Student: The target is a bacterial Co-chaperone DjlA N-terminal domain-containing protein.

Target sequence: MEVPMTREDQIQVCKLVAQAIFIDGQLTDNEMQMFDRLLSHFEITPPEKKIIVARNLDDDVSAMAQAIQGEDAKIEALVQLAQAISADGRTTGSERDILLRCAGAMGIPSEKLKEIVAPHMILD

Starting minibinder sequence: SKKEKEKLFKEFLEEFIKEIEKNGGEKISKEELEKIIKKALEEGDYGKDIKEIIRKLGKEIEKNFNSPEVKIYIKKFIFQLYILFSD

A model of the two together, with the target as the first chain:
Amino acid sequence: MEVPMTREDQIQVCKLVAQAIFIDGQLTDNEMQMFDRLLSHFEITPPEKKIIVARNLDDDVSAMAQAIQGEDAKIEALVQLAQAISADGRTTGSERDILLRCAGAMGIPSEKLKEIVAPHMILD
Amino acid sequence: SKKEKEKLFKEFLEEFIKEIEKNGGEKISKEELEKIIKKALEEGDYGKDIKEIIRKLGKEIEKNFNSPEVKIYIKKFIFQLYILFSD
């Protein structure tokens, strides 16, 4: 039986995805829509929204990924990262590096990462 | 709440101003930025149009700076505004 995702893990997933959005300097309609759906999915409150988007650009994504405790939350984070990275139908080297670093910090091998993200990536 | 949104807006604006000044951006007064932002948001509609307003606002703010290093901080700031003002 899978353990439900904790609120703390839900917040950490949102923080990690927000950090990925901030990295490449472009804000697209697809990124905004994807992130809004994520916040709605977890029913994030306005005070929590401030915490999530008040990120320093120098924050360490590996440390953020390590803070996620539940195995289901780790998989959810990687799926959401892949969807955020692919939101406008393209992926940069910097965005792929974030995905790889996060999976490494979570202890998820690259073979497993490929399985996790392939079915959930947005294809044009 | 309206008071909480105004407080968060002011906090995000203060953070943005500090980030721009620290990273060598051209200075614009807080009052001038606040005026530009409020004018853009007053012309907006709810829901789907907020994305267009945020995109246009980002471009308008970028006109006040020449440094490419500032673009990331502008993106962070306008994303914060998007989250704050989209319900």

Tutor: Every structure and change in binding discussed here comes from computation, not from experiment.

Student: The first round makes the binder replacement E15N. Glu15, in helix 1, has no steady target contact. What happens?

Tutor: Predicted affinity is essentially unchanged, so the starting design remains the parent, the best design so far. Asn15 also makes no lasting contact.

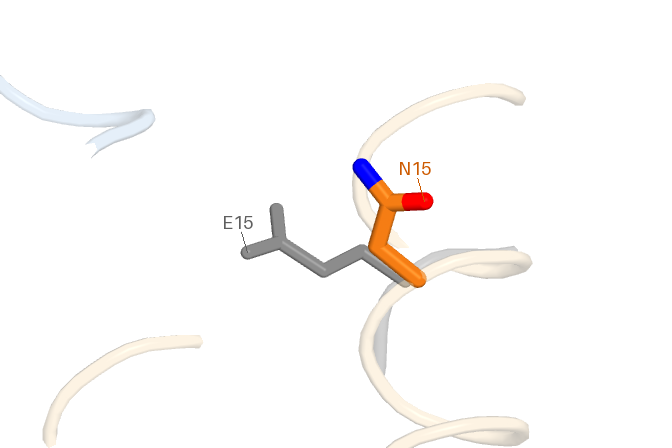
E15N, with no target residue near enough to draw; close-ups show old side chains in gray, new ones in orange and target residues in blue. Each close-up shows one of several predicted models, with close polar atoms joined by dashes; only those that persist from model to model count as bonds in the text.

Student: What about E19D with K76I? Glu19 has no steady partner, while Lys76, in helix 4, lies against target Phe22 and hydrogen-bonds to target Arg55's backbone.

Tutor: The pair is predicted to be tolerated, without improving on the parent. Asp19 forms a salt bridge with target Arg55, and Ile76 meets target Phe22, Arg55 and Leu57. These gains may offset the lost hydrogen bond.

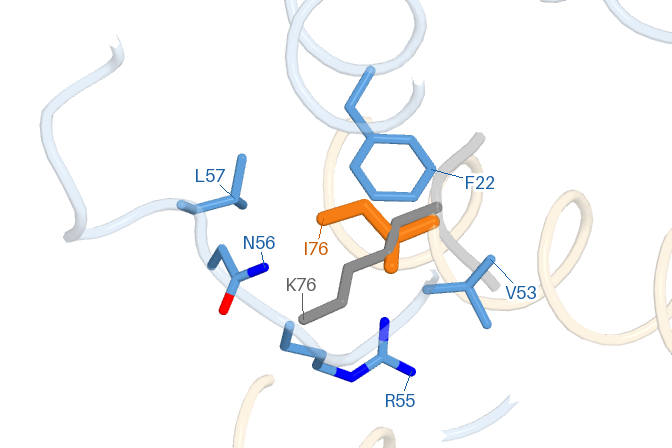
K76I beside target Phe22, Arg55 and Leu57.

Student: Next come K51I and F79L. Lys51, in helix 3, rests on target Met32 and Gln33, and Phe79, in helix 4, on target Phe22, Leu27, Phe35 and Val53.

Tutor: Together they are expected to reduce affinity. No reliable binding pose emerges, so the new contacts are unknown, and this round cannot separate the replacements.

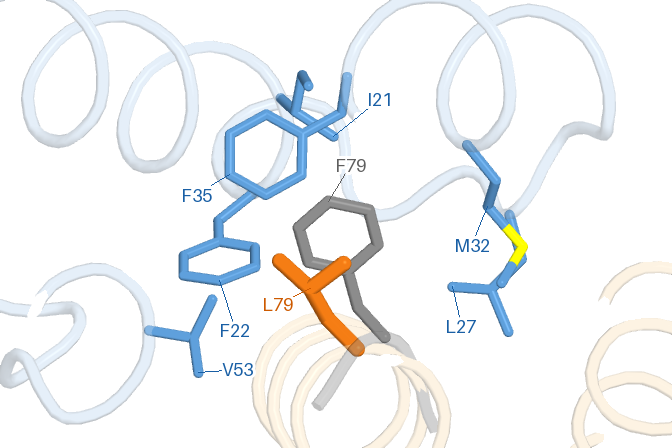
F79L among target Phe22, Leu27, Phe35 and Val53.

Student: And I78A? Ile78, in helix 4, only grazes target Leu27.

Tutor: It is predicted to be damaging, and the complex is again uncertain. So slight a contact hardly explains that; perhaps isoleucine supports the binder's own fold.

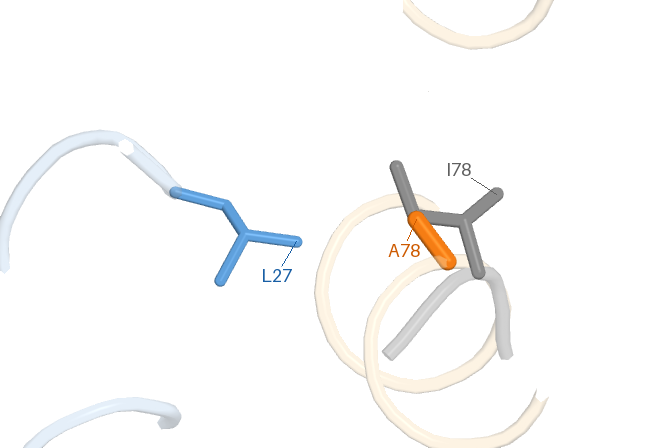
I78A near target Leu27.

Student: Suppose we combine K76F and F79Y. Lys76 touches target Phe22 and Arg55's backbone, and Phe79 sits in that hydrophobic patch.

Tutor: Affinity is expected to fall, with no trustworthy pose to inspect. A bulky ring at 76 might crowd the site, or tyrosine's hydroxyl might be buried without a partner.

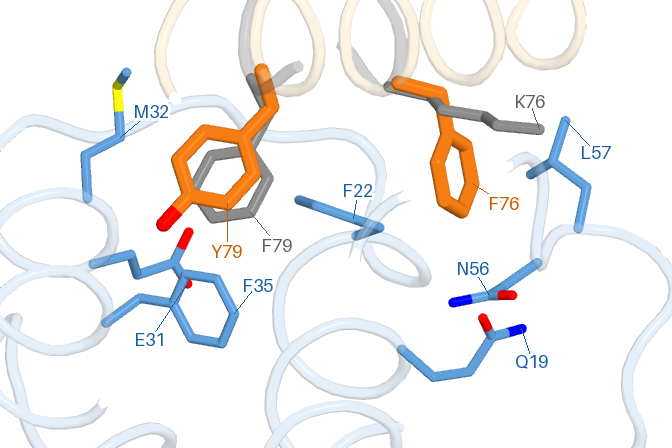
K76F and F79Y near target Phe22, Met32, Phe35 and Leu57.

Student: How about G58Q with I83V? Gly58, in helix 3, has no steady contact; Ile83, in helix 4, meets target Phe35, Leu39, Lys49 and Val53.

Tutor: This pair is expected to enhance affinity and becomes the parent. Val83 loses target Leu39 but keeps the rest and adds a backbone hydrogen bond to target Lys49. Gln58 finds no steady partner. Valine may let the helix settle differently, or glutamine may stabilize helix 3 better than flexible glycine.

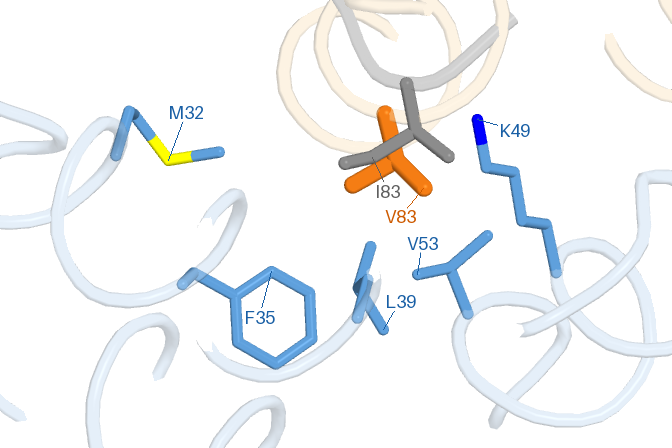
I83V beside target Phe35, Leu39, Lys49 and Val53.

Student: What does D87Y do? Asp87, at the binder's tail, just brushes target Lys49.

Tutor: The prediction is that it reduces affinity. Tyr87 lies against target Asp36, but that may not repay the loss of a negative charge near the lysine.

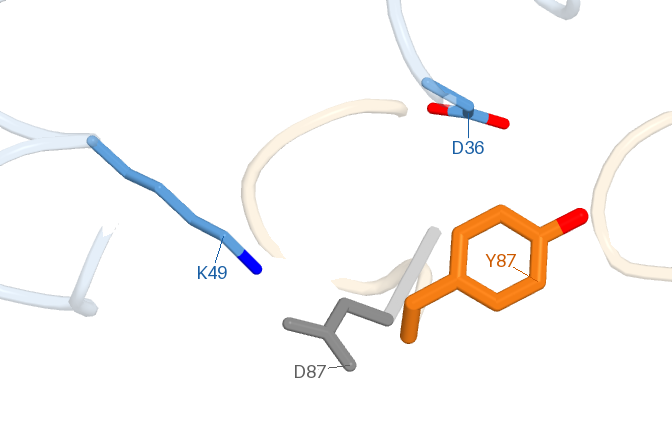
D87Y with target Asp36 and Lys49.

Student: Now R55Q and K75R. The binder's Arg55 forms a salt bridge with target Asp29 and hydrogen-bonds to target Leu27's backbone. Lys75 bonds to the backbones of target Phe22 and Gly25 and also touches Leu27.

Tutor: They are predicted to be damaging. Gln55 hardly reaches either partner, and Arg75 keeps only target Gly25. Neutral glutamine cannot form the salt bridge, and arginine's broad tip may fit poorly where lysine's did well. Either could be responsible.

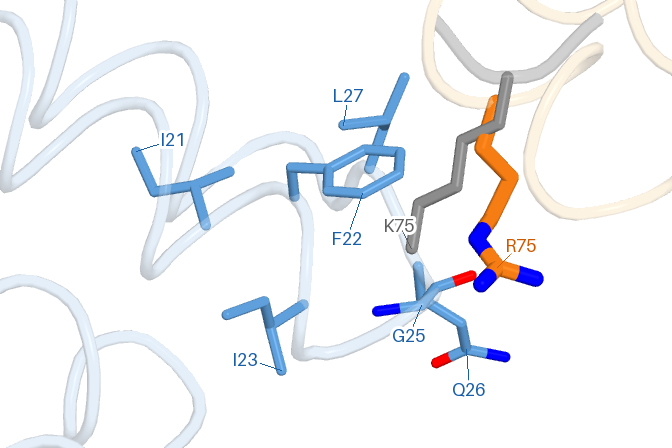
K75R near target Phe22, Gly25 and Leu27.

Student: And L8I? Leu8, in helix 1, nestles against target Pro46 and Lys50.

Tutor: That is predicted to be advantageous, and Ile8 joins the parent. Its partners stay the same, so the contacts don't explain the gain, though its different branching may fit them more snugly.

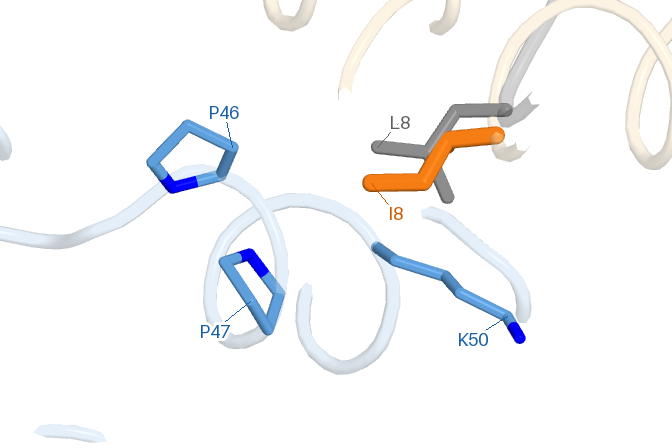
L8I beside target Pro46, Pro47 and Lys50.

Student: Take K18E with I78A. In this parent, neither Lys18 nor Ile78 steadily touches the target.

Tutor: A large drop in affinity is expected. Glu18 has no steady partner, Ala78 only skims target Leu27, and helix 1 loses its contacts with target Pro46 and Pro47. Since I78A alone was unfavorable earlier, weakened internal packing is plausible, though the charge reversal may contribute.

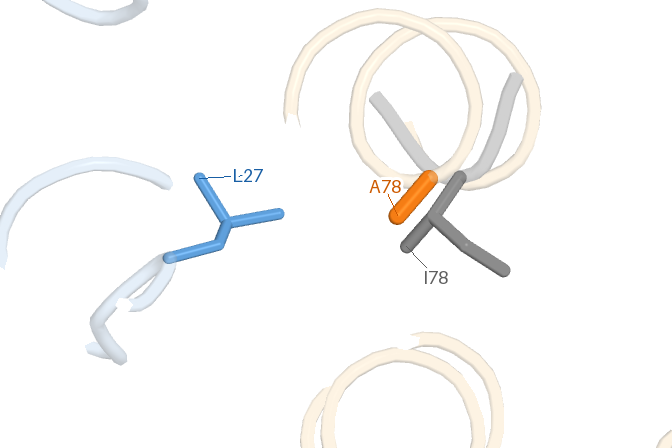
I78A next to target Leu27.

Student: What about S86K? Ser86, just past helix 4, makes a backbone hydrogen bond to target Lys49.

Tutor: It is expected to reduce affinity. Lys86 gains a salt bridge with target Asp36, but loses that hydrogen bond and brings a positive charge close to target Lys49. The new ion pair apparently doesn't cover those costs.

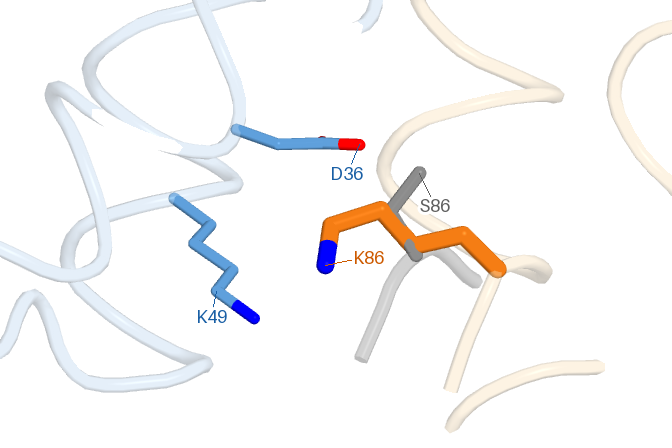
S86K with target Asp36 and Lys49.

Student: And F79L together with S86K? Phe79 now touches target Ala18, Phe22, Leu27, Met32, Phe35 and Val53, while Ser86 bonds to target Lys49.

Tutor: This is predicted to be severely damaging. Leu79 retains only target Phe22, Leu27 and Phe35, and Lys86 again sits near target Lys49. The loss exceeds that from S86K alone, suggesting that leucine underfills the patch.

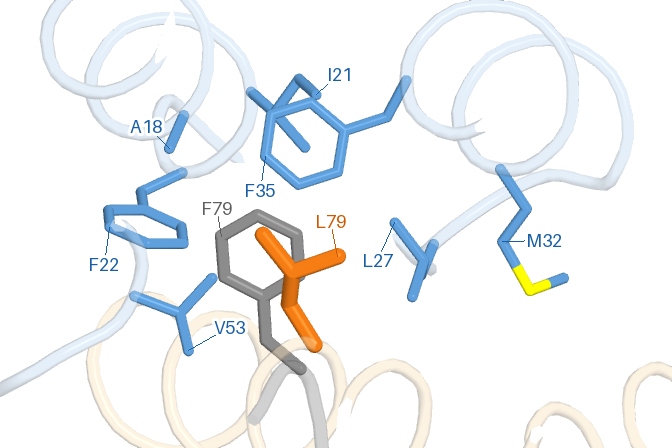
F79L amid target Ala18, Phe22, Leu27, Met32, Phe35 and Val53.

Student: Next are E15L and V83Q. Glu15 has no steady partner; Val83 lies against target Phe35, Lys49 and Val53.

Tutor: Affinity is expected to fall sharply, and no dependable pose is found. A polar amide in valine's largely hydrophobic niche is a likely cause, but Leu15 cannot be ruled out.

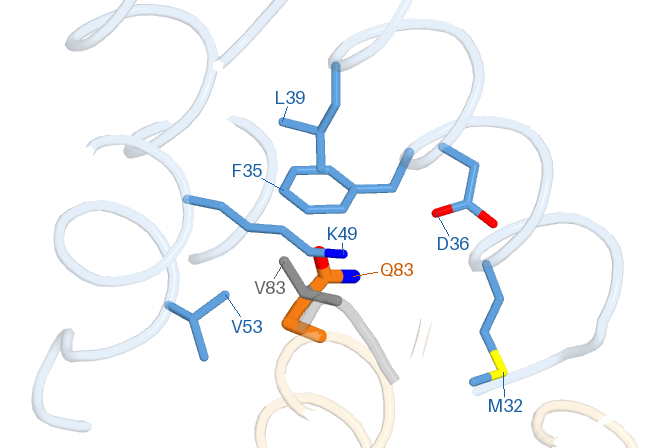
V83Q near target Phe35, Leu39, Lys49 and Val53.

Student: What if E15N and E19D come together? Neither glutamate has a steady target contact.

Tutor: They are expected to reduce affinity greatly. Asn15 finds no partner and Asp19 merely grazes target Leu57, while Ile8 loses target Pro46 and Lys75 shifts from target Phe22 to Ile21. Both replacements appeared in tolerated variants of the starting design, and the contacts offer no clear explanation. Asparagine and aspartate favor helices less than glutamate does, so together they may loosen helix 1.

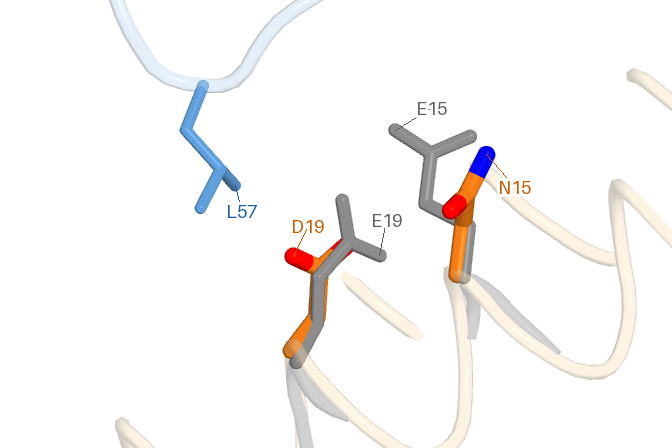
E15N and E19D near target Leu57, with the old binder laid onto the new pose.

Student: What about F79L alone, replacing the ring that reaches target Ala18, Phe22, Leu27, Met32, Phe35 and Val53?

Tutor: By itself it is predicted to be highly damaging. Leu79 loses target Ala18 and Met32, and helix 1 lets go of the target's Pro46 and Pro47. Hydrophobicity alone seems insufficient: the patch appears to need the ring's size and flat shape.

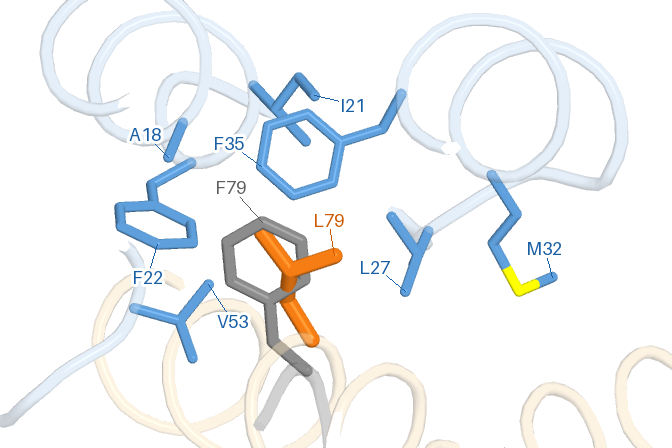
F79L surrounded by target Ala18, Phe22, Leu27, Met32, Phe35 and Val53.

Student: Consider K51I with Y82F. Lys51 now scarcely reaches target Asp29 and Gln33. Tyr82, in helix 4, lies on target Met32 and Asp36 and hydrogen-bonds to the latter.

Tutor: The combination is predicted to be advantageous and becomes the parent. Ile51 presses against target Asp29, Met32 and Gln33, while Phe82 keeps tyrosine's neighbors without the hydrogen bond. Nonpolar cover around the methionine probably helps, though neither replacement is isolated. This also points to F79L as the trouble in round three.

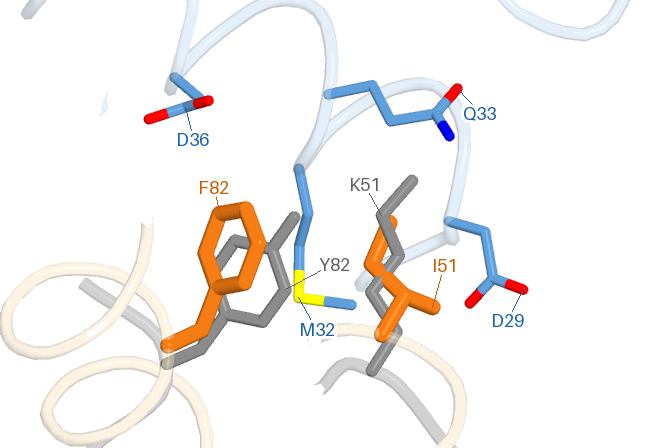
K51I and Y82F around target Asp29, Met32, Gln33 and Asp36.

Student: And E62L? Glu62, in helix 3, has no steady target partner.

Tutor: Affinity is expected to decline. Leu62 touches target Gln26, and Gln58 engages target Gln26 and Leu27, but the binder's Arg55 loses its hydrogen bond to target Leu27, and helix 1 leaves target Pro46. The new contacts may pull the binder out of a better position.

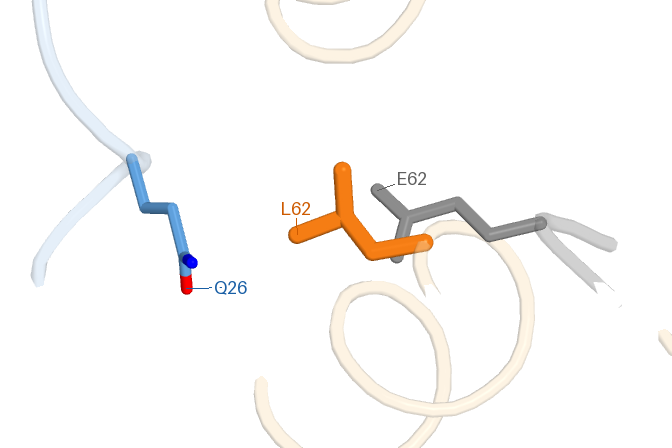
E62L beside target Gln26.

Student: How do F79L and S86K fare in this parent? Phe79 meets target Ala18, Ile21, Leu27, Met32, Phe35 and Val53; Ser86 hydrogen-bonds to both target Asp36 and Lys49.

Tutor: They are expected to reduce affinity steeply. Leu79 touches only target Phe22 and Leu27. Salt bridges from Lys86 to target Asp36 and from Asp87 to target Lys49 apparently cannot make up for the lost packing.

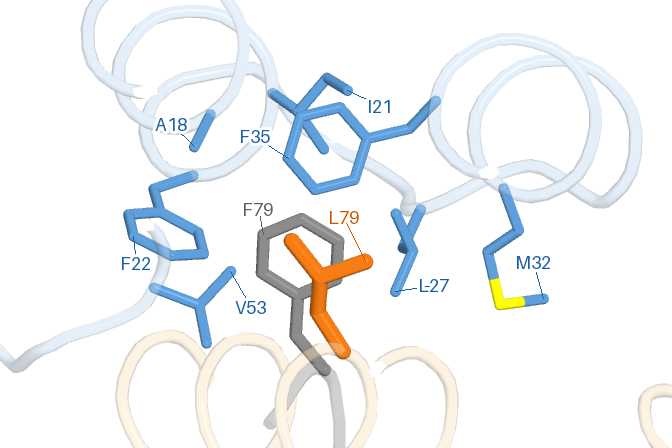
F79L near target Ile21, Phe22, Leu27, Met32 and Phe35.

Student: And I72K with S86K? Ile72, in helix 4, rests on target Phe22 and Leu57, and Ser86 bonds to target Asp36 and Lys49.

Tutor: These are predicted to be damaging, so the parent stays. Lys72 keeps target Leu57 but loses Phe22, and Lys86 trades serine's hydrogen bonds for a salt bridge with target Asp36. A charge probably suits the greasy site at 72 poorly, but S86K was already unfavorable alone.

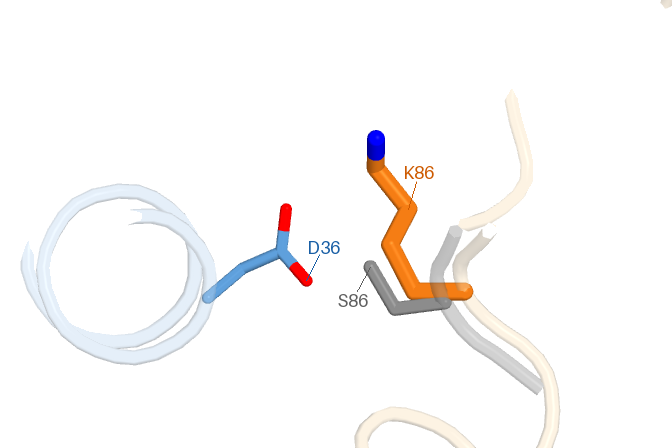
S86K next to target Asp36.

Student: Which design is best overall?

Tutor: The one carrying L8I, K51I, G58Q, Y82F and I83V. Its modelled interface is confident, and its predicted affinity is far better than the starting design's.

Final sequence: SKKEKEKIFKEFLEEFIKEIEKNGGEKISKEELEKIIKKALEEGDYGKDIIEIIRKLQKEIEKNFNSPEVKIYIKKFIFQLFVLFSD

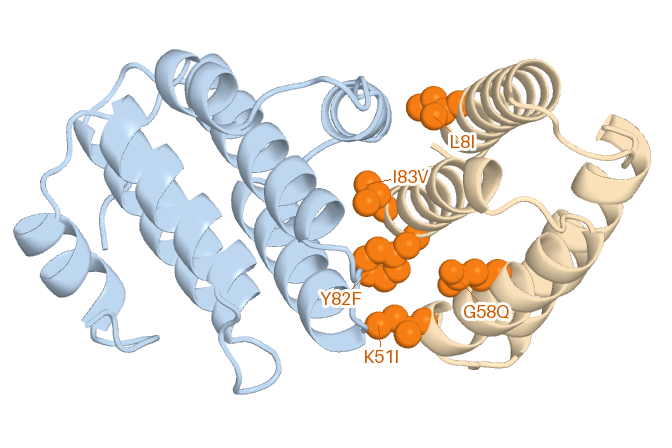
The whole final complex, with the target pale blue, the binder pale orange and side chains that differ from the start as orange spheres.

Student: So what does this target want from a binder?

Tutor: The predictions favor a hydrophobic face on helix 4, centered on Phe79, which fills the patch formed by target Ala18, Ile21, Leu27, Met32, Phe35 and Val53. Beside it they favor compact, nonpolar Val83, with Ile51 and Phe82 covering target Met32 and Ile72 against target Phe22 and Leu57. On helix 1, branched Ile8 suits target Pro46 and Lys50.

Around that core, the best design keeps well-placed polar groups: the binder's Arg55 and Glu11 pair with target Asp29 and Lys50, Lys75 and Gln80 bond to the target backbone, and small, neutral Ser86 links target Asp36 and Lys49.

The predictions argue against leucine at binder position 79, alanine at 78, lysine at 86, tyrosine at 87 and leucine at 62. Less certainly, they discourage a polar residue at 83 or shortening both Glu15 and Glu19. An added contact often fails to help here, and residues that hardly touch the target can still matter.